Our target was riboflavin synthase from Actinomycetes, with this sequence: MQGHIDGTATLLTVTPGGAWRVLRFSLPPEAAPLVTDKGSIAVDGVSLTVSAISPAEAPEQWFEVSLIPETLAATTLGGRAIGDRVNIETDILARHVERMLALRGVAEARA

The starting binder was this nanobody, numbered sequentially along its chain: QVQLVESGGGLVQPGRSLRLSCAASGYTVSRIAQAWYRQAPGKQRELVASINFEGSTNYADSVKGRFTISRDNGKNTVYLQMNSLKPEDTAVYYCNVQLLGYWGQGTQVTVSS

Here is the predicted structure of the unmutated complex.
Amino acid sequence: MQGHIDGTATLLTVTPGGAWRVLRFSLPPEAAPLVTDKGSIAVDGVSLTVSAISPAEAPEQWFEVSLIPETLAATTLGGRAIGDRVNIETDILARHVERMLALRGVAEARA
Amino acid sequence: QVQLVESGGGLVQPGRSLRLSCAASGYTVSRIAQAWYRQAPGKQRELVASINFEGSTNYADSVKGRFTISRDNGKNTVYLQMNSLKPEDTAVYYCNVQLLGYWGQGTQVTVSS
Repeated sequence: MQGHIDGTATLLTVTPGGAWRVLRFSLPPEAAPLVTDKGSIAVDGVSLTVSAISPAEAPEQWFEVSLIPETLAATTLGGRAIGDRVNIETDILARHVERMLALRGVAEARA
Repeated sequence: QVQLVESGGGLVQPGRSLRLSCAASGYTVSRIAQAWYRQAPGKQRELVASINFEGSTNYADSVKGRFTISRDNGKNTVYLQMNSLKPEDTAVYYCNVQLLGYWGQGTQVTVSS
């Protein structure tokens, strides 16, 4: 899915590993409810799986993705530096669930 | 395979200048973000400067206005121009590919009378 931006995030840290790298990004408040561990998120148009997410009570929300070096070299993500801002897009299924919960909350309030 | 070779370090007097070079192989410097870090004895390694694929730069507050990161795509080399050097700039300087986690071996810069 291209061109649908749900917010911006900042690349906060990179943790180098043997076979892969862990990138941590900030989560803007509007996107935080739509992102979950093992869910999908697009970062600068690259579709990724969330490998870790901040606890719900954390004062600063964040998510992590794990990437192999080949993915970094093959995408624009490898050109980003710590502190860069990136566009994020949340998973459409997560947005659908959020809509369903909002409608359920209205029905319960009327009862 | 990625290799990073730093050069240009040395002993200089306060107020003088040095230019560090990082010759890169195994990747194209125009497509990947690079950074310079430094580590003084007994201190943690700290970010000095970075440049992303679009040419946007970032600097530590302690070096802003004095240091400039740049690259020469034809030579596949990244530079750190260090002006108005202070004794506090004394450290081993490392070239780094931030997201790939590759480091050079470092080059010593000593600023002393």

Every structure and outcome here was computed, and none was checked by experiment.

We began with L99P in the binder's CDR3, where Leu99 lay against the target's Leu11, Val14, Leu72 and Arg80. This candidate was predicted to bind far worse, so the starting design remained the template, our best design so far. No reliable binding arrangement emerged. Proline probably could not fill the space left by leucine, and it may also have distorted the loop.

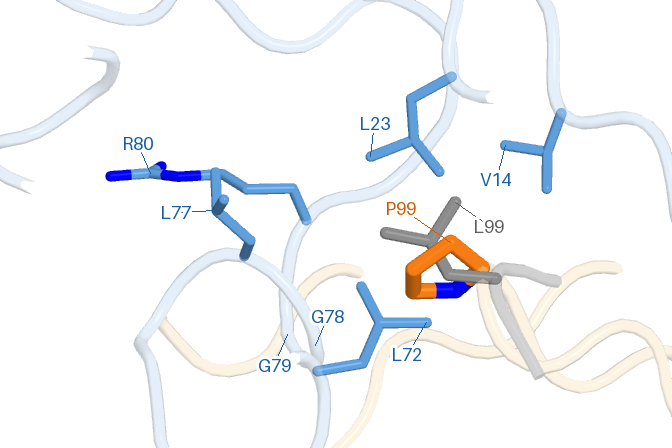
L99P is shown with the old side chain in gray, the new one in orange, and target residues including Val14, Leu72 and Arg80 in blue. Throughout, dashed lines are the polar contacts of just the one model drawn; the discussion ignores those that don't recur across predictions.

Over in CDR2, N58R replaced an asparagine that only grazed the target's Ile82. The modelled interface improved, and this candidate became the template. Arg58 rested on the target's Gly83, hydrogen-bonded to its backbone and formed a salt bridge with Asp84. A longer, positive side chain apparently reached partners that asparagine could not.

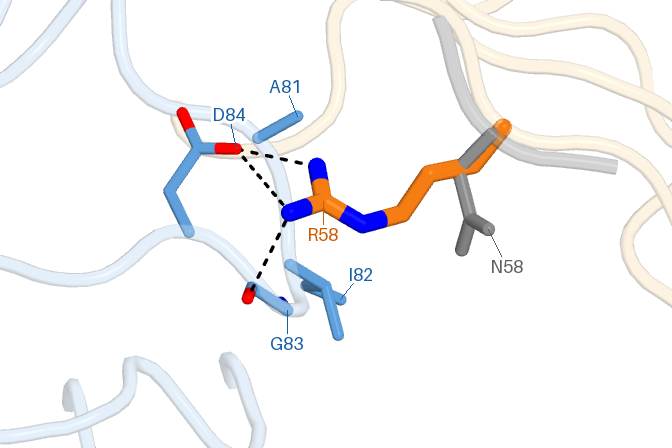
N58R is shown beside target residues Ile82, Gly83 and Asp84.

The next candidate combined R31G, F53S, R58K and G101Q. In the template, Arg31 brushed the target's Ala73, Gly78 and Gly79, Phe53 lay on Gly79 and Arg80, Arg58 held Gly83 and Asp84, and Gly101 hardly reached Arg21. Predicted binding was weaker, and the set was dropped. Lys58 kept the salt bridge but lost the hydrogen bond to the target's Gly83. Ser53 gave up Arg80 while adding a bond to Gly79, Gln101 reached Pro16, and Gly31 stayed peripheral. With everything changing together, we could not assign blame.

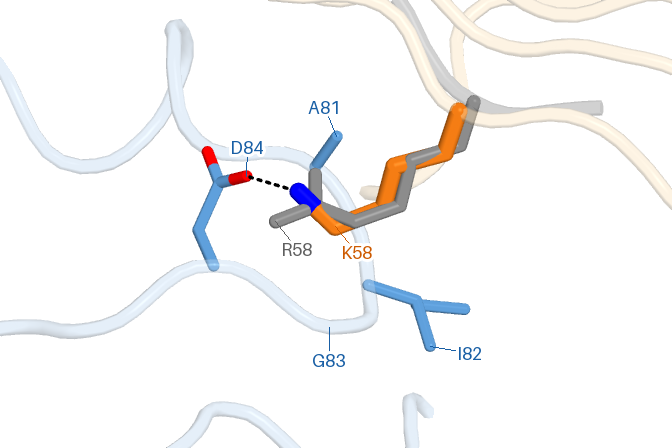
R58K is shown near target residues Gly83 and Asp84.

S50G removed the side chain of a serine that made only glancing contact with the target's Ala81. It was predicted to be severely damaging. Gly50 had no consistent partner, while the binder's Leu99 lost the target's Arg80 and its Leu100 gained Ala73. Those shifts hardly explained so large an effect; perhaps serine supported the nanobody's own local structure.

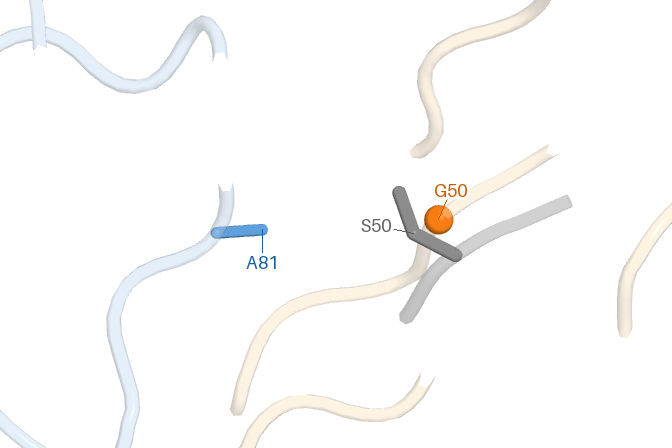
S50G is shown next to the target's Ala81.

In CDR1, A33I enlarged an alanine that sat against the target's Arg80 and Ala81 and shared a backbone hydrogen bond with Gly78. The modelled interface deteriorated sharply, and the binder could no longer be placed with confidence. With the two backbones so close, there was probably no room for a branched side chain.

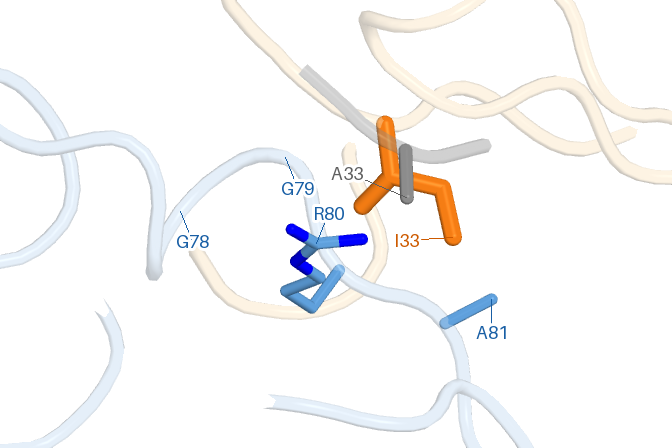
A33I is shown with target residues Gly78 through Ala81.

Then came Q98F. The binder's Gln98 had touched the target's Ile82 and hydrogen-bonded to its backbone. The substitution was predicted to be harmful. Phe98 leaned on the target's Ala81 instead, and neighboring CDR3 contacts rearranged. The likely cost was the hydrogen bond, which a phenyl ring could not supply.

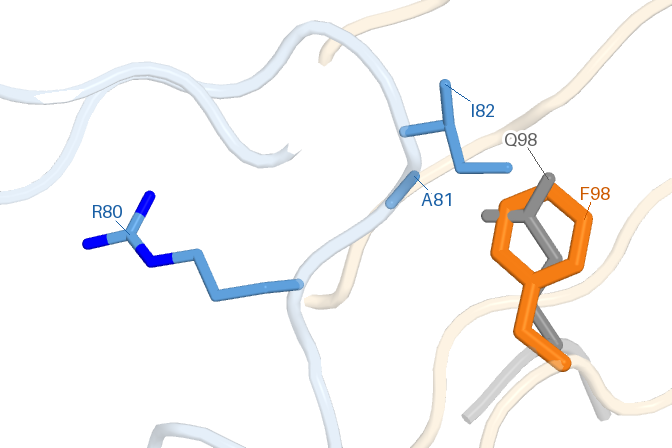
Q98F is shown beside target residues Arg80, Ala81 and Ile82.

L100Y changed a leucine that covered the target's Pro69 and Leu72 while its backbone bonded to Arg21. Predicted binding was about the same, and the template stayed. Tyr100 kept the Arg21 bond and the Leu72 contact, though not Pro69. Elsewhere, the binder's Leu99 gained a backbone bond to Arg21 and its Ala33 lost the one to Gly78, so gains and losses may have cancelled.

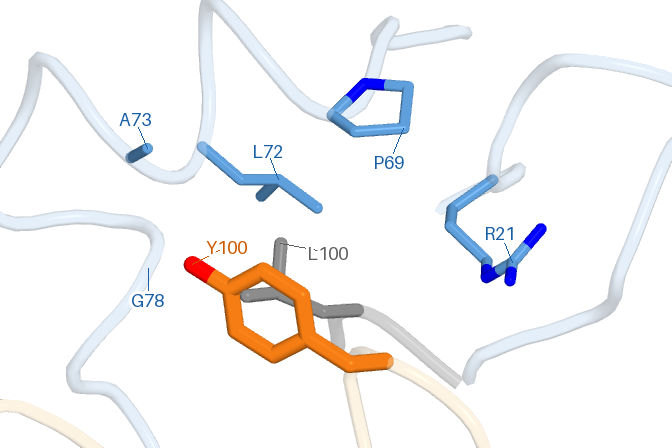
L100Y is shown among target residues Arg21, Pro69 and Leu72.

Another candidate brought together I32L, F53S, L99V and G101Q. Beforehand, the binder's Ile32 touched the target's Gly78, Phe53 met Gly79 and Arg80, Leu99 contacted Leu11, Val14, Leu72 and Arg80, and Gly101 skimmed Arg21. This combination was predicted to bind better, and all four substitutions entered the template.

Leu32 stayed on the target's Gly78, and Val99 met Val14, Leu72 and Gly78. Ser53 added hydrogen bonds to the Gly79 backbone and to Arg80, while Gln101 spread across Val14, Pro16 and Arg21. Those additions plausibly helped, but none was isolated, and F53S and G101Q had also appeared in a combination that fared worse.

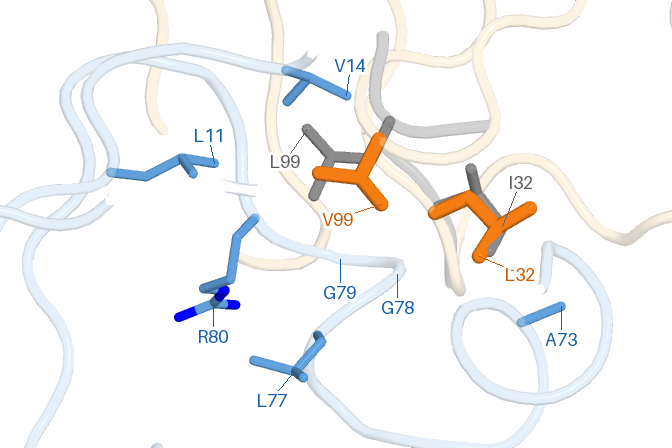
L99V and I32L are shown with target residues including Leu11, Val14 and Gly78.

From there we tried L32V, A33E, R58Q and V99M. The binder's Leu32 and Ala33 had lined the target's stretch from Gly78 to Ala81, Arg58 had paired with Asp84, and Val99 had touched Val14, Leu72 and Gly78. Predicted binding was much weaker, with no dependable complex to inspect. Crowding at position 33 and loss of the positive charge at 58 were both reasonable suspects, though we could not separate them.

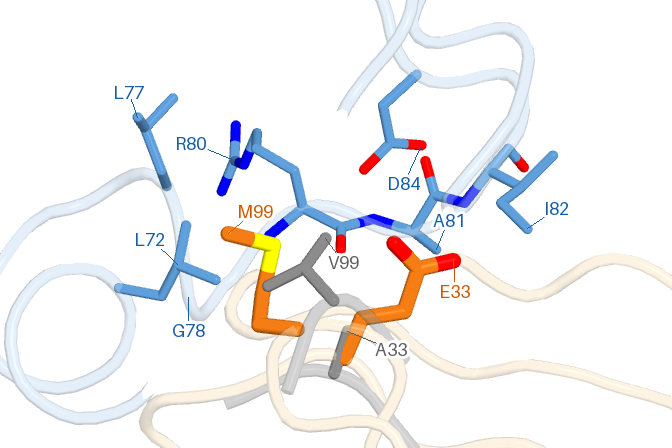
V99M and A33E are laid onto the earlier design's pose, near target residues including Leu72, Gly78 and Ala81.

S50D put a negative charge where the binder's serine just reached the target's Ala81. The candidate was predicted to bind worse. Asp50 made fuller contact with Ala81, but the binder's Arg58 moved its hydrogen bond from the target's Gly83 to Ile82, and its Asn52 no longer rested on Asp84. The carboxylate may have unsettled this polar network.

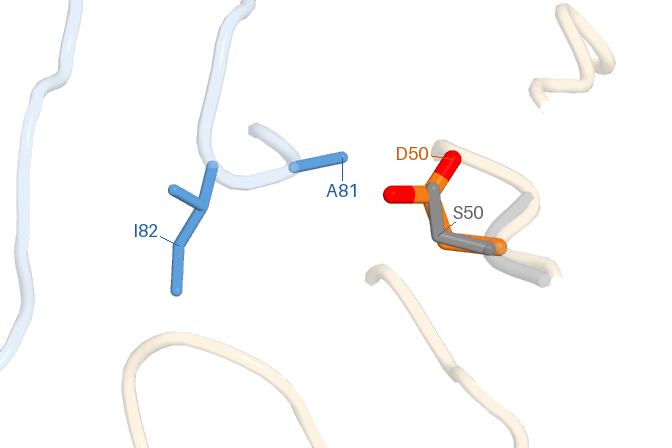
S50D is shown beside target residues Ala81 and Ile82.

S53K replaced a serine that hydrogen-bonded to the target's Gly79 and Arg80. It was predicted to be tolerated, without a gain, so serine stayed. Lys53 lost the hydroxyl's bonds but still lay against Gly79, backbone bonded to backbone. That suggested the main chain mattered more here than the side chain.

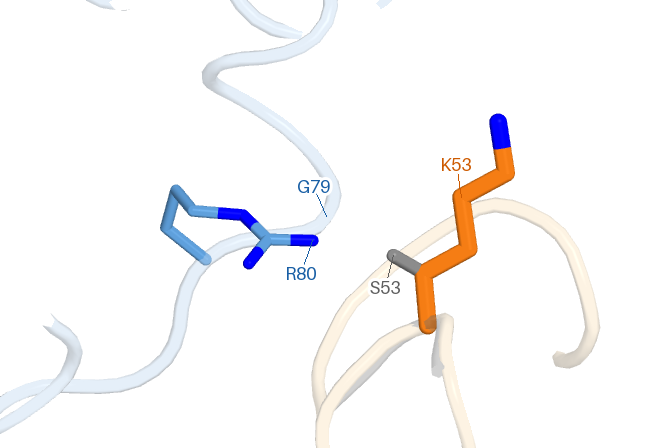
S53K is shown with target residues Gly79 and Arg80.

What about tryptophan at binder position 100? Before L100W, leucine contacted the target's Pro69, Leu72 and Ala73, with its backbone bonded to Arg21. The modelled interface deteriorated. Trp100 kept all of that and even added a hydrogen bond to the Pro69 backbone, but the binder's Ala33 lost the target's Gly79, and its Val99 lost Val14. The large ring seemed to fit at the expense of contacts elsewhere.

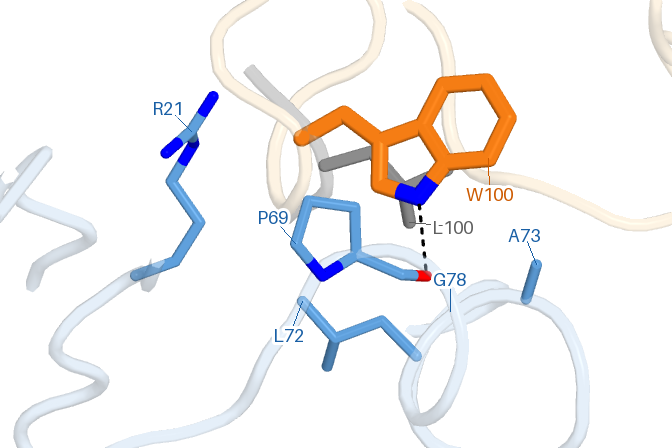
L100W is shown among target residues Arg21, Pro69, Leu72 and Ala73.

V99L restored the original residue where valine had been touching the target's Val14, Leu72 and Gly78. Predicted binding was stronger, and this became the template. Leu99 reached the target's Leu11, Val14, Leu23 and Arg80, its extra length probably filling that hydrophobic patch more completely. So the earlier combination had likely advanced in spite of its valine, which showed why a group of substitutions was worth taking apart.

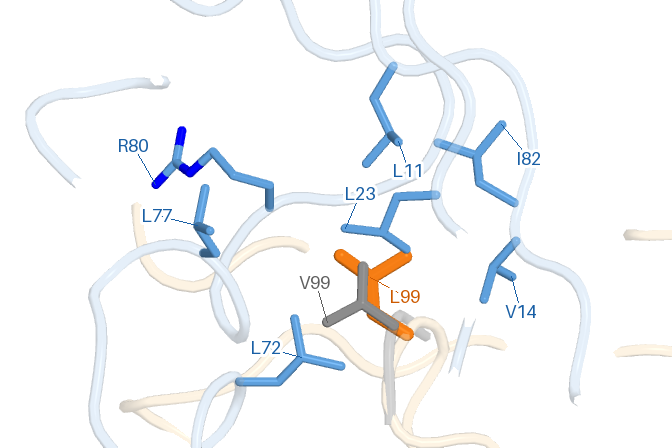
V99L is shown with target residues including Leu11, Val14, Leu23 and Arg80.

Y102N shortened a CDR3 tyrosine that scarcely met the target's Pro69. The substitution was predicted to be harmless but no better, and was not kept. Asn102 found no lasting partner, as we might expect of a position at the rim of the interface.

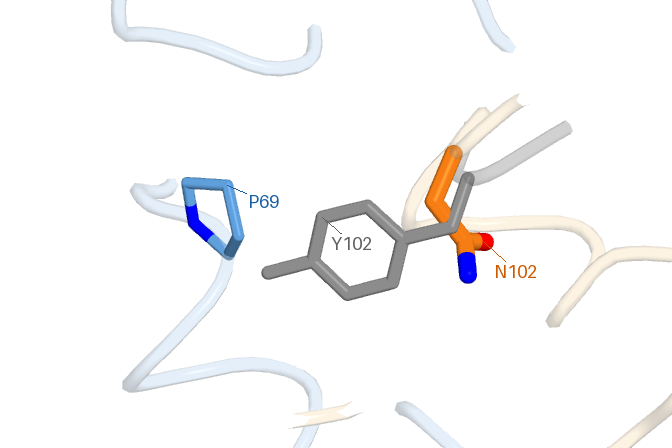
Y102N is shown near the target's Pro69.

L32R, S53R, L99E and L100P then arrived together. The binder's Leu32 had touched the target's Gly78, Ser53 had bonded to Gly79 and Arg80, Leu99 had occupied the hydrophobic patch, and Leu100 had covered Pro69, Leu72 and Ala73. The set was predicted to be highly damaging, and no convincing placement remained. Burying a charge at 99 or constraining the backbone with proline at 100 could each have been costly, although the arginines could not be cleared either.

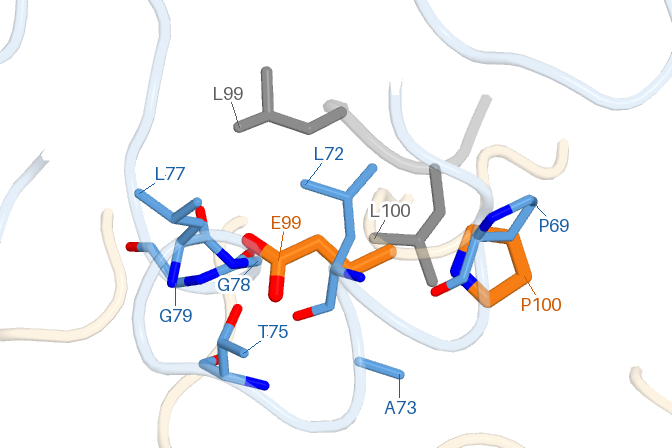
L99E and L100P are laid onto the earlier design's pose, near target residues including Pro69, Leu72 and Ala73.

L100I exchanged that same leucine, resting on the target's Pro69, Leu72 and Ala73, for its isomer. The modelled interface was essentially as good as before, and the template kept leucine. Ile100 preserved those contacts and the backbone bond to the target's Arg21, suggesting that this surface accepted either branching pattern.

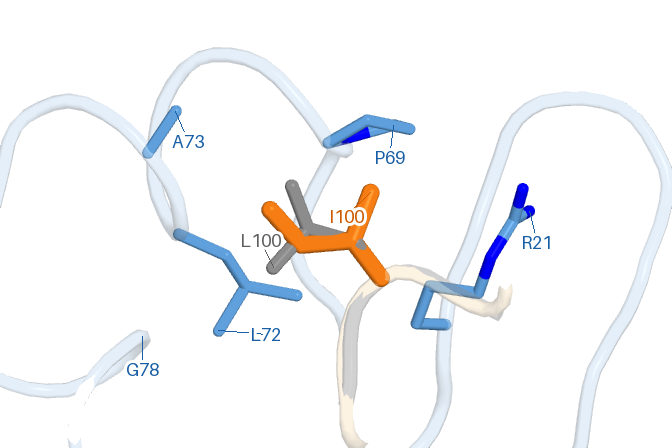
L100I is shown beside target residues Arg21, Pro69, Leu72 and Ala73.

With Q98L we returned to the binder glutamine that bonded to the backbone of the target's Ile82. This candidate was predicted to bind worse. Leu98 touched both Ala81 and Ile82 but made no hydrogen bond. Two different hydrophobic replacements had now fallen short, pointing to the amide as the useful feature.

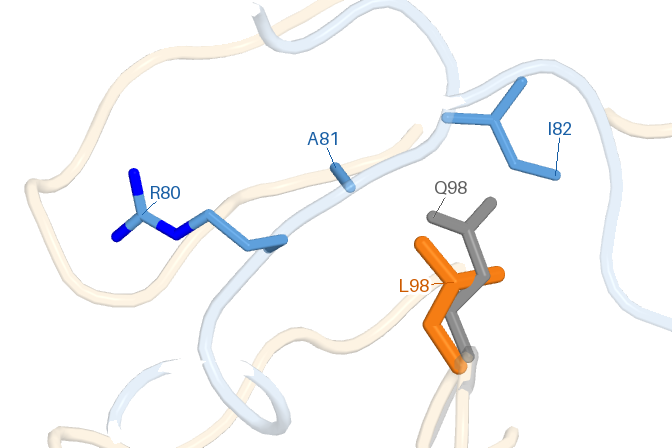
Q98L is shown with target residues Arg80, Ala81 and Ile82.

A33G removed the methyl group from an alanine nestled against the target's Gly79 and Ala81. It was predicted to be tolerated, with no advantage, so alanine remained. Gly33 lost those contacts but retained its backbone bond to the target's Gly78. This position apparently coped with less bulk much more easily than with more.

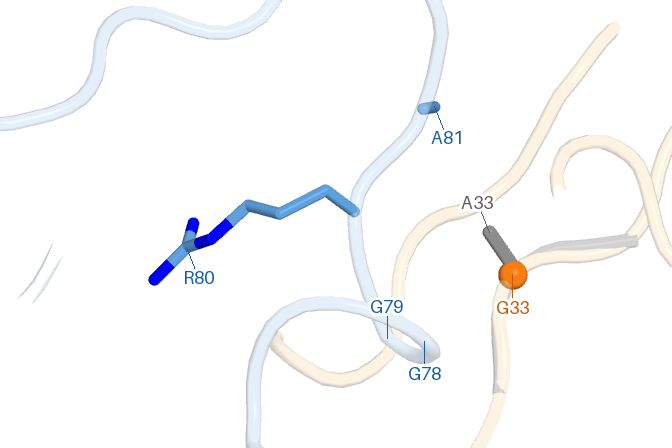
A33G is shown alongside target residues Gly78 through Ala81.

E54Q neutralized a CDR2 glutamate that formed a salt bridge with the target's Arg80. Predicted binding hardly changed, and the substitution was not carried forward. Gln54 had no stable contact, and the binder's Ser53 also lost its bond to Arg80. The contacts did not explain this indifference, though exposed polar interactions often add little because water competes for them.

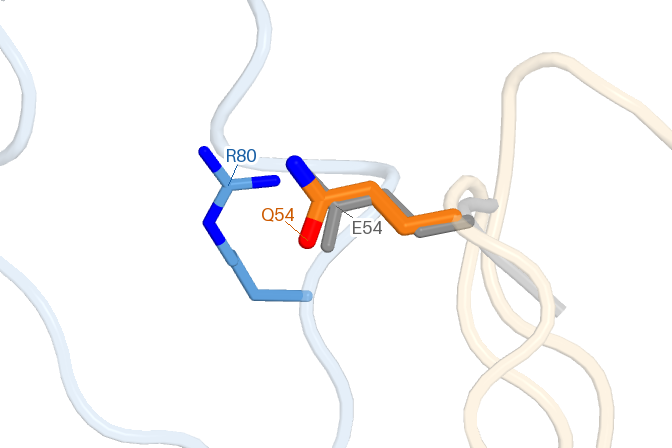
E54Q is shown next to the target's Arg80.

The best design overall was therefore the template reached with V99L, which differed from the start by I32L, F53S, N58R and G101Q. It was predicted to bind far better than the starting nanobody, with a confidently modelled interface, and this was its sequence: QVQLVESGGGLVQPGRSLRLSCAASGYTVSRLAQAWYRQAPGKQRELVASINSEGSTRYADSVKGRFTISRDNGKNTVYLQMNSLKPEDTAVYYCNVQLLQYWGQGTQVTVSS

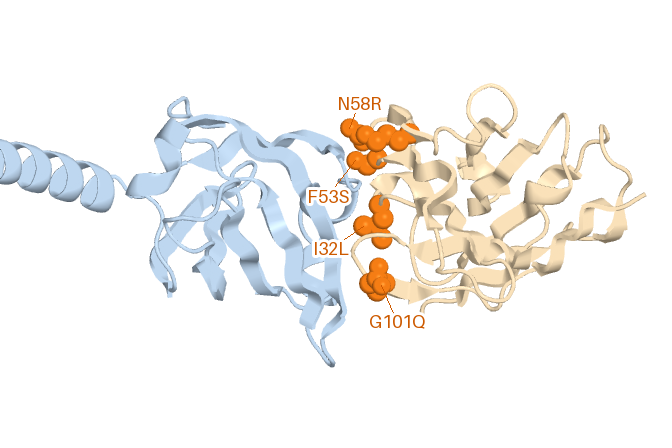
The whole final complex is shown with the target in pale blue, the binder in pale orange, and side chains that differ from the start as orange spheres.

So what did this target want from a binder? In CDR3, the predictions favored leucine at 99 for the target's patch around Leu11, Val14 and Leu23, and glutamine at 98 for the backbone of Ile82. At 100 they favored leucine or isoleucine against Pro69, Leu72 and Ala73, with tyrosine also tolerated. In CDR2 they favored arginine at 58, reaching the target's Gly83 and Asp84, and serine retained at 50. Binder positions 33 and 53 offered their backbones to the target's Gly78 and Gly79, with 33 best kept small and 53 more permissive. Leu32, Ser53 and Gln101 in the binder were supported only as a group, while the substitutions at 54 and 102 mattered little.

The predictions argued against bulk at binder position 33, glycine or aspartate at 50, hydrophobic replacements at 98, proline or the shorter valine at 99, and tryptophan at 100. Charges at 33 or 99 and proline at 100 also looked risky, although we saw them only in combinations.